# Shaping a minibinder to a charged and nonpolar site on a RapZ domain

The target, a RapZ C-terminal domain-containing protein from Planctomycetota, presents a site where positive charges lie beside nonpolar side chains and exposed backbone. A binder must cover this mixed surface while compensating for the water it strips from polar groups. All structures and outcomes here are computed, not measured.

Target sequence: MDRPRRLTLMTFGFKYGSPNTNYYFDVSFLKNPAREAQWGLFASPDETMREWVLSQPLCQSFLDTAVPLIRLLLEADDDVRIGLGCNSGRHRSVIVANELARRLKDDNVCVRIVNREEVVQ

Starting binder, 66 residues: SVKFESAREKEIWDEFMDLFKELGGDYDKFMEIIEEKLSFMNSLAKKVLRKFIEYIERRYGIRRRR

Computed backbone of the complex, before any changes:
Amino acid sequence: MDRPRRLTLMTFGFKYGSPNTNYYFDVSFLKNPAREAQWGLFASPDETMREWVLSQPLCQSFLDTAVPLIRLLLEADDDVRIGLGCNSGRHRSVIVANELARRLKDDNVCVRIVNREEVVQ
Amino acid sequence: SVKFESAREKEIWDEFMDLFKELGGDYDKFMEIIEEKLSFMNSLAKKVLRKFIEYIERRYGIRRRR
Repeated sequence: MDRPRRLTLMTFGFKYGSPNTNYYFDVSFLKNPAREAQWGLFASPDETMREWVLSQPLCQSFLDTAVPLIRLLLEADDDVRIGLGCNSGRHRSVIVANELARRLKDDNVCVRIVNREEVVQ
Repeated sequence: SVKFESAREKEIWDEFMDLFKELGGDYDKFMEIIEEKLSFMNSLAKKVLRKFIEYIERRYGIRRRR
């Protein structure tokens, strides 16, 4: 590969509509940490919440499958845009996007995360 | 109609609405869960919550003490 490949991971909430990306994954199949007693409705993802979401067996299975799929897409295209959605786009999609970026980062792949539902004050 | 001073307030309102709808519009269940979550809320979230409770009480004709 003679030039860097670009991967954009866009997190979004389905309640706000799907983004204009090549692909998207719905990660609403993961348990919602905002419904658990240990976190508030508006908690920011922290390391404890990240570990809790990532420890879900379906989350690990998804990541194990999605990483090689995304590497295949990057072989076929220099600029790949992937949406990661859950209902609100603030917890599960963000956590999954960060872990995908961590697993996919290398010298020839520039990974950018865009969290669409983050509000600028 | 409800007006928001910021996009953050609208996000908070939308989360209360999502929870309320998820509970099938059950006011008593909504309030029960909200009481569990109160200790996690900052002043902005409590401000929006008060507006949200007034909204659903007017819409359903619910008479709770002030």

In the starting model, binder helix 1 runs past target K15, R35, L41, F42 and R90, while helix 2 meets the stretch from target A34 to G40. Each trial modifies the incumbent, the best design so far, and is compared with it. Changes always refer to the binder.

## 1. E15->D/F16->H

With E15->D/F16->H, the design ranks worse. In the incumbent's helix 1, E15 forms salt bridges with target K15 and R90, and F16 lies against target L41 and F42. The variant cannot be placed reliably. Aspartate's shorter reach or histidine's polarity could be responsible.

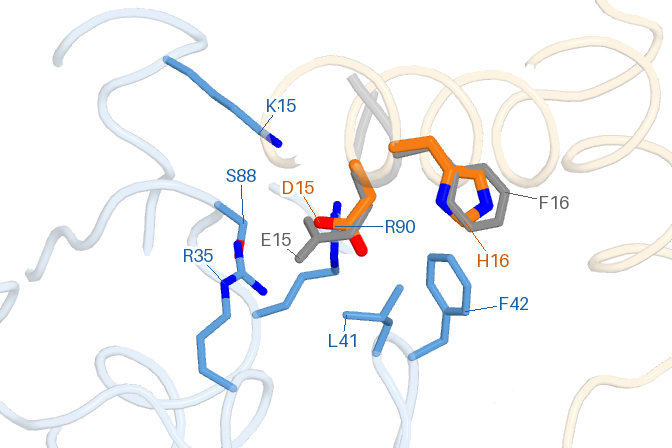
E15->D/F16->H overlaid on the incumbent's pose near target K15, L41, F42 and R90, with old side chains gray, new ones orange and target residues blue. Dashes in these pictures mark polar contacts in a single prediction; only those that persist from model to model count as bonds in the text.

## 2. A45->Q

A45->Q strengthens the modelled interaction and is carried forward. The alanine, in helix 3, only grazes target F42, whereas glutamine rests against it. The longer side chain probably covers more of the aromatic ring while its amide can stay hydrated.

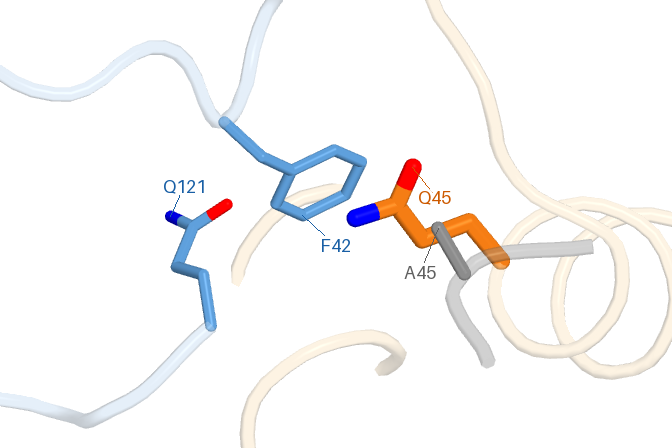
A45->Q beside target F42 and Q121.

## 3. L19->V/K37->V

The L19->V/K37->V variant is far less likely to bind, by the model, and its position is uncertain. Binder L19 in helix 1 normally touches target R35 and L41. Binder K37 in helix 2 hydrogen-bonds to the backbone of target A34, E36 and W39. Valine is shorter than either, lacks a side-chain donor and suits helices poorly, so both changes are suspect.

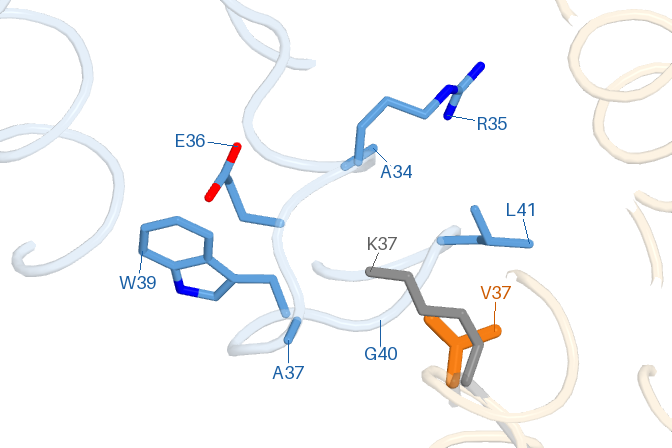
K37->V overlaid on the incumbent's pose near target A34, E36 and W39.

## 4. E15->L

E15->L alone weakens the modelled interaction, and no dependable pose emerges. Leucine cannot reproduce the salt bridges to target K15 and R90, and its branched shape may fit poorly where glutamate lies along target F42.

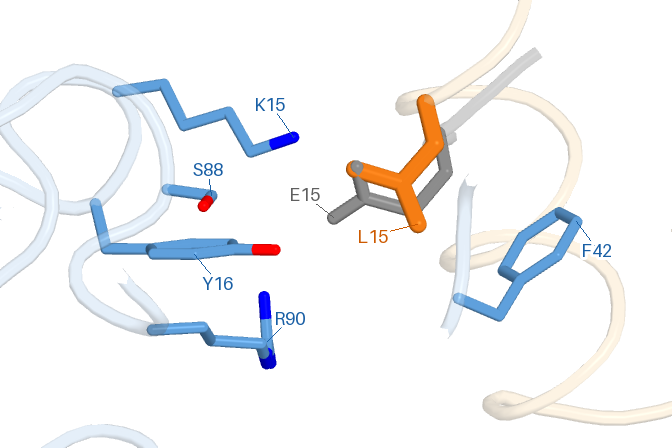
E15->L among target K15, F42 and R90.

## 5. K29->E/I33->L

K29->E/I33->L ranks far better and becomes the incumbent. Neither original helix 2 residue keeps a steady contact with the target. Now E29 forms a salt bridge with target R35, and L33 packs against target R35 and A37. In helix 1, L19 moves from target R35 to A34, E22 gains a hydrogen bond to target N32, and E15 reaches target L41.

Complementary charge and closer packing around the arginine plausibly explain the gain, though the two changes cannot be credited separately.

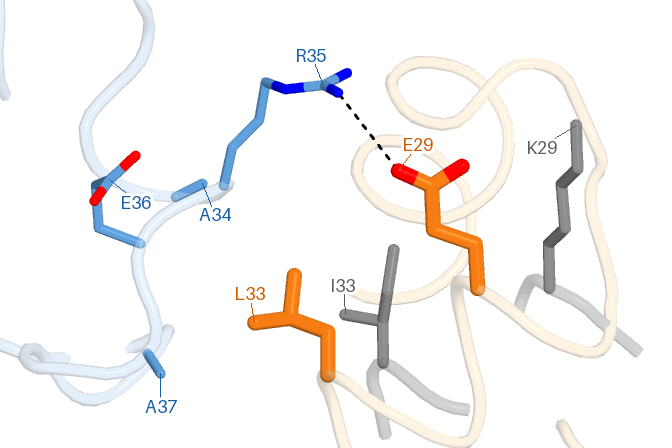
K29->E/I33->L beside target R35 and A37.

## 6. I12->M/E15->M

I12->M/E15->M leaves the ranking essentially unchanged, so the incumbent stays. In helix 1, M12 touches target F42 as isoleucine does. M15 gives up the salt bridges but packs against target L41, F42 and R90, while binder E11 pairs with R90. That replacement charge pair and methionine's flexibility may compensate, suggesting that an acid at binder position 15 is not indispensable.

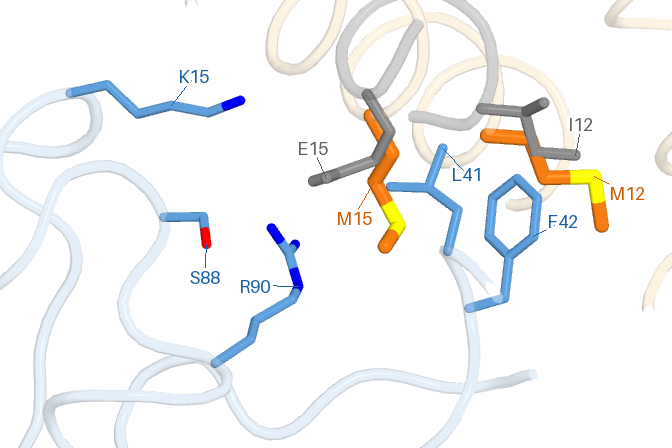
I12->M/E15->M near target L41, F42 and R90.

## 7. L19->E

After L19->E, the modelled interaction is much weaker and the binder has no well-defined placement. The incumbent's leucine sits against target A34. A carboxylate beside that methyl group would probably lose hydration with little in return.

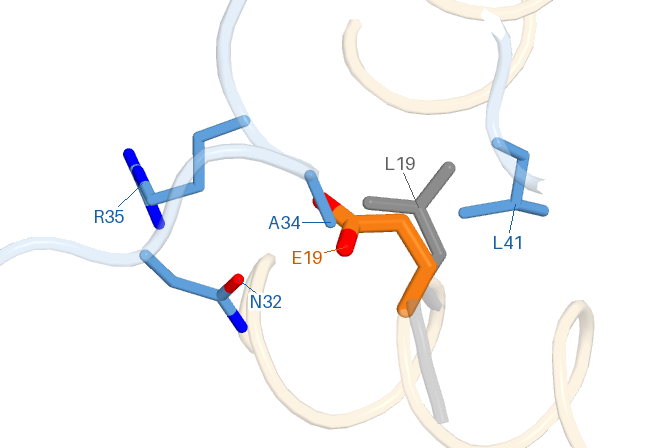
L19->E overlaid on the incumbent's pose near target A34, R35 and L41.

## 8. E15->Q/Q45->M

The design carrying E15->Q/Q45->M ranks far worse. Q15 packs against target L41, F42 and R90 without forming salt bridges, and M45 still meets F42. Binder F16 loses F42, and binder D18 loses its hydrogen bond to target N87. Unlike in trial 6, no substitute charge pair appears, which may matter, although M45 could also contribute.

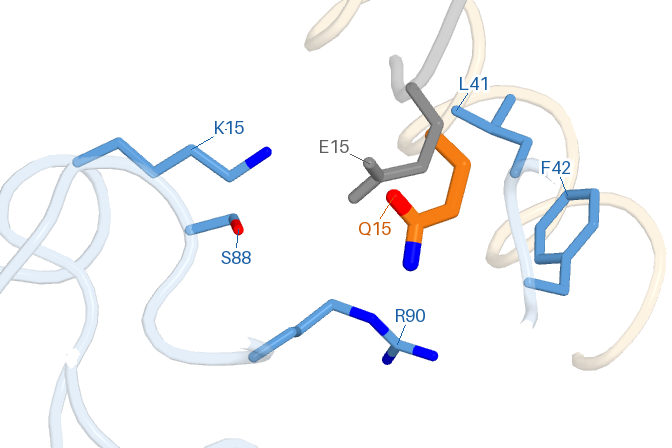
E15->Q among target K15, L41, F42 and R90.

## 9. E22->M

E22->M makes binding far less likely, by the model. The helix 1 glutamate hydrogen-bonds to target N32 and holds target R35 through a salt bridge, packing and a backbone hydrogen bond. Methionine cannot supply the polar side-chain bonds, which may explain why no clear pose is found.

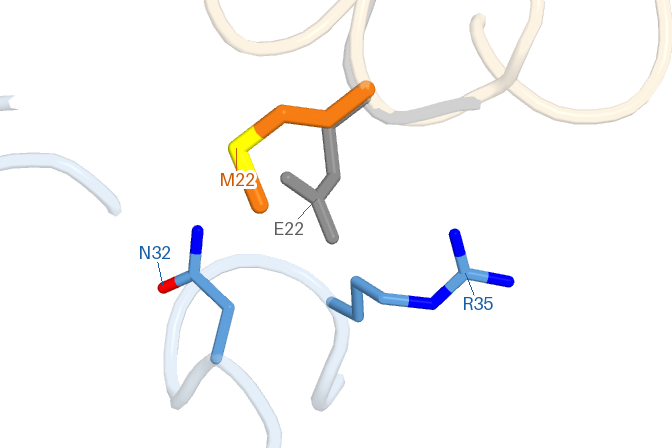
E22->M overlaid on the incumbent's pose beside target N32 and R35.

## 10. K37->Y

The modelled interaction weakens sharply with K37->Y, leaving the complex poorly defined. Lysine's ammonium group can donate hydrogen bonds to the backbone of target A34, E36 and W39 at once. A lone hydroxyl on a rigid ring is unlikely to match this, just as valine in trial 3 cannot.

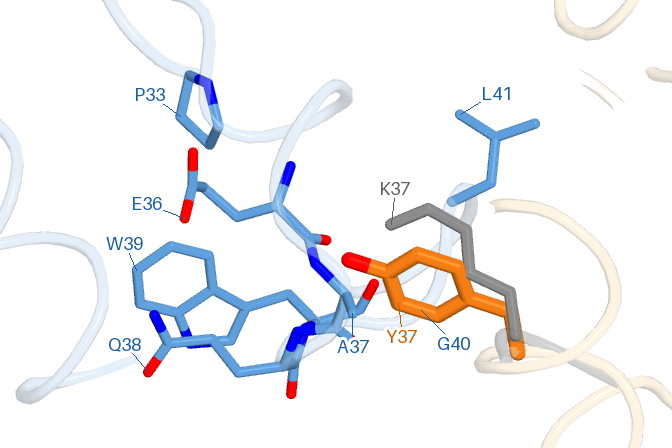
K37->Y overlaid on the incumbent's pose near target E36, W39 and L41.

## 11. D18->E

D18->E ranks far worse. In helix 1, the longer acid keeps the salt bridge to target K15 and the hydrogen bond to N87, and adds packing on target N87 and S88 and a bond to the S88 backbone. However, binder E22 loses its salt bridge to target R35. The extra methylene may shift the helix, buying local contacts at the expense of a more valuable one.

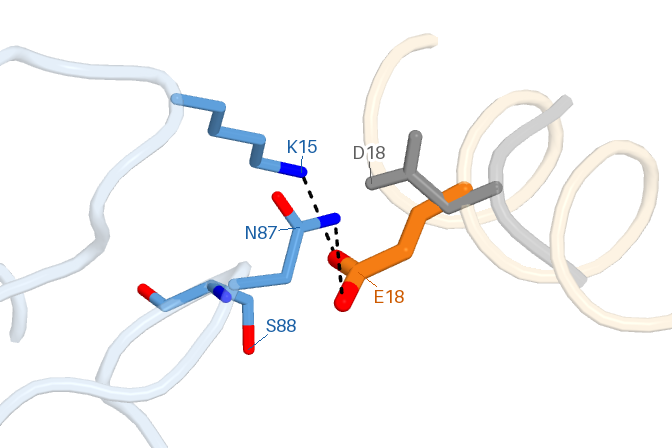
D18->E beside target K15, N87 and S88.

## 12. L33->S

With L33->S, the binder is much less likely to bind, by the model, and cannot be positioned with confidence. Small, polar serine probably leaves a gap where leucine covers target R35 and A37. This supports a role for L33 in the gain of trial 5.

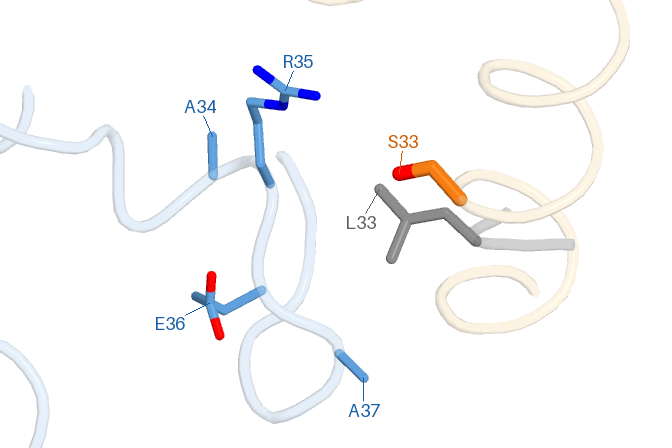
L33->S near target R35 and A37.

## 13. E22->H

E22->H greatly weakens the modelled interaction, and the pose is unresolved. Histidine can form hydrogen bonds, but it lacks the negative charge that suits target R35, and its ring may not reach target N32 as glutamate does.

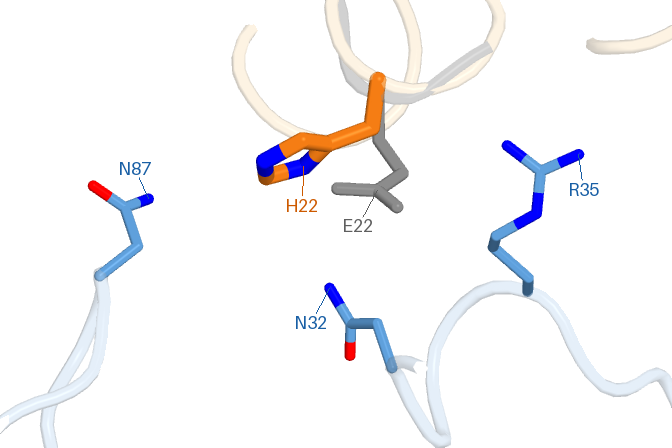
E22->H overlaid on the incumbent's pose near target N32 and R35.

## 14. L19->M

The L19->M design ranks far below the incumbent. Methionine keeps target A34 and extends to target R35 and L41, but binder E22 loses its backbone hydrogen bond to R35, and binder L33 loses target A37. The longer side chain appears to disturb its neighbours, so nonpolar character alone seems insufficient here.

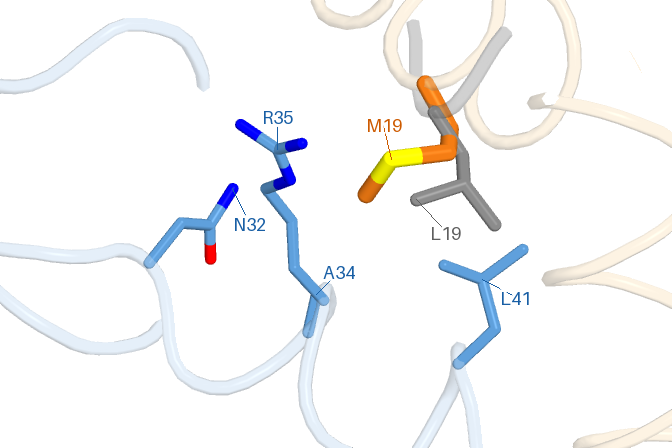
L19->M among target A34, R35 and L41.

## 15. E22->S/L33->V

By the model, E22->S/L33->V is far less likely to bind, and no trustworthy pose results. Both changes shorten side chains that flank target R35. Serine removes the charge partner and valine probably reduces packing, but their shares of the loss are unknown.

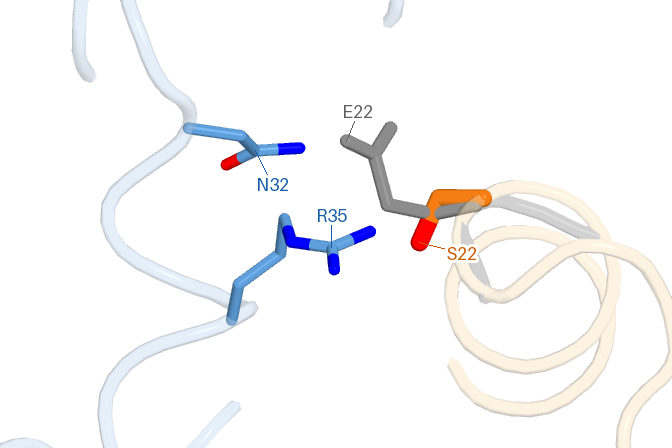
E22->S overlaid on the incumbent's pose beside target N32 and R35.

## 16. L19->F/E22->M

L19->F/E22->M ranks worse. F19 packs against target A34 and L41, while M22 lies on target N32, A34 and R35 without glutamate's polar bonds. Binder L33 loses target R35 and A37, and binder E15 loses target L41. The decline is milder than with E22->M alone, so the aromatic ring may partly compensate through packing.

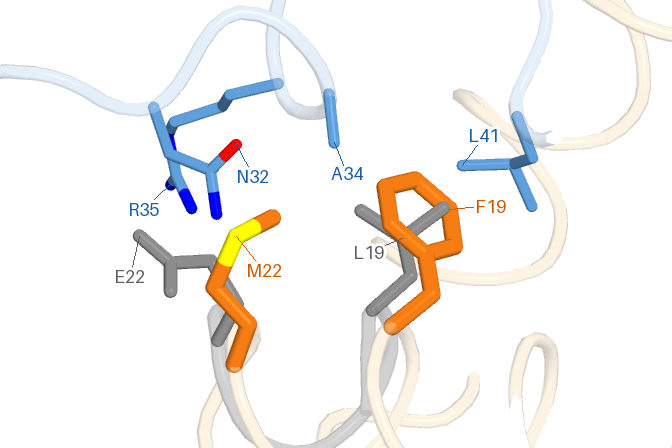
L19->F/E22->M near target N32, A34, R35 and L41.

## 17. E22->A/E36->F

The modelled interaction becomes far weaker with E22->A/E36->F, and the binder's placement is doubtful. Alanine removes the side-chain bonds to target N32 and R35. In helix 2, a bulky ring replaces the glutamate that touches target A37. Earlier results at binder position 22 could account for the loss, leaving the effect of F36 unknown.

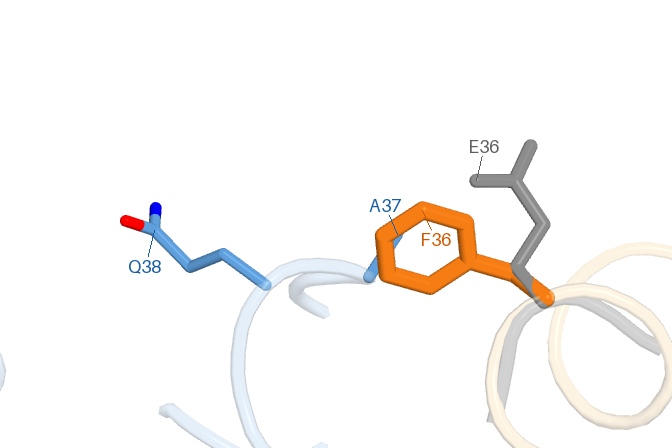
E36->F overlaid on the incumbent's pose near target A37 and Q38.

## 18. S39->K

S39->K is more likely to bind, by the model, and is kept. Neither serine nor lysine at this helix 2 position has a lasting target contact, and binder E15 no longer touches target L41. The contacts do not explain the gain, although lysine's greater helix propensity might help.

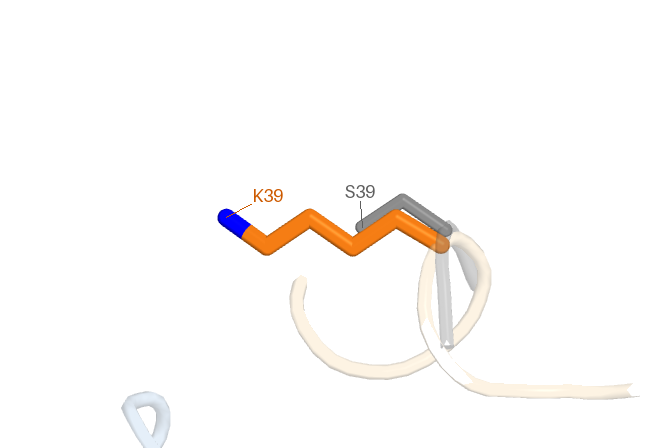
S39->K, with no target residue close enough to be drawn.

## The final design and what the target favors

The best design carries K29->E/I33->L/S39->K/A45->Q. It ranks far better than the start, and its interface is predicted with confidence.

Final sequence: SVKFESAREKEIWDEFMDLFKELGGDYDEFMELIEEKLKFMNSLQKKVLRKFIEYIERRYGIRRRR

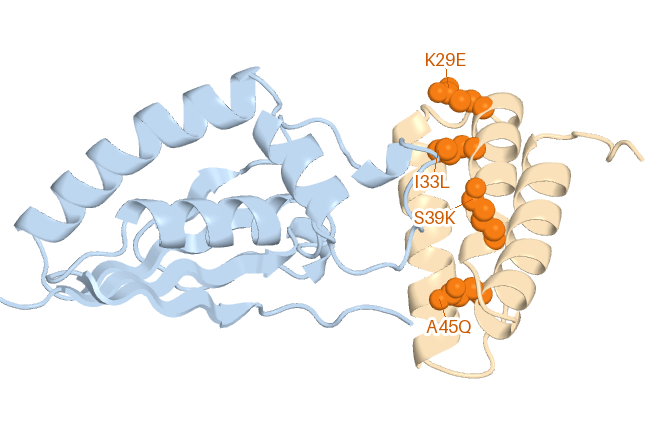
The final complex, with the target pale blue, the binder pale orange and side chains that differ from the start as orange spheres.

The predictions favor surrounding target R35 with binder acids E22 and E29 and a leucine at 33, with binder L19 against target A34. They favor binder K37 as a donor to the backbone of target A34, E36 and W39, and the short acid D18 beside target K15 and N87. Binder E15 pairs with target K15 and R90, although methionine is tolerated there alongside M12. Target F42 is covered by binder I12, F16 and Q45, with glutamine preferred to alanine at 45.

The predictions argue against removing the acid at binder position 22, shrinking L33, lengthening D18, placing tyrosine at 37, or putting glutamate or methionine at 19. Added contacts are no assurance of stronger predicted binding, particularly when they disturb the network around target R35.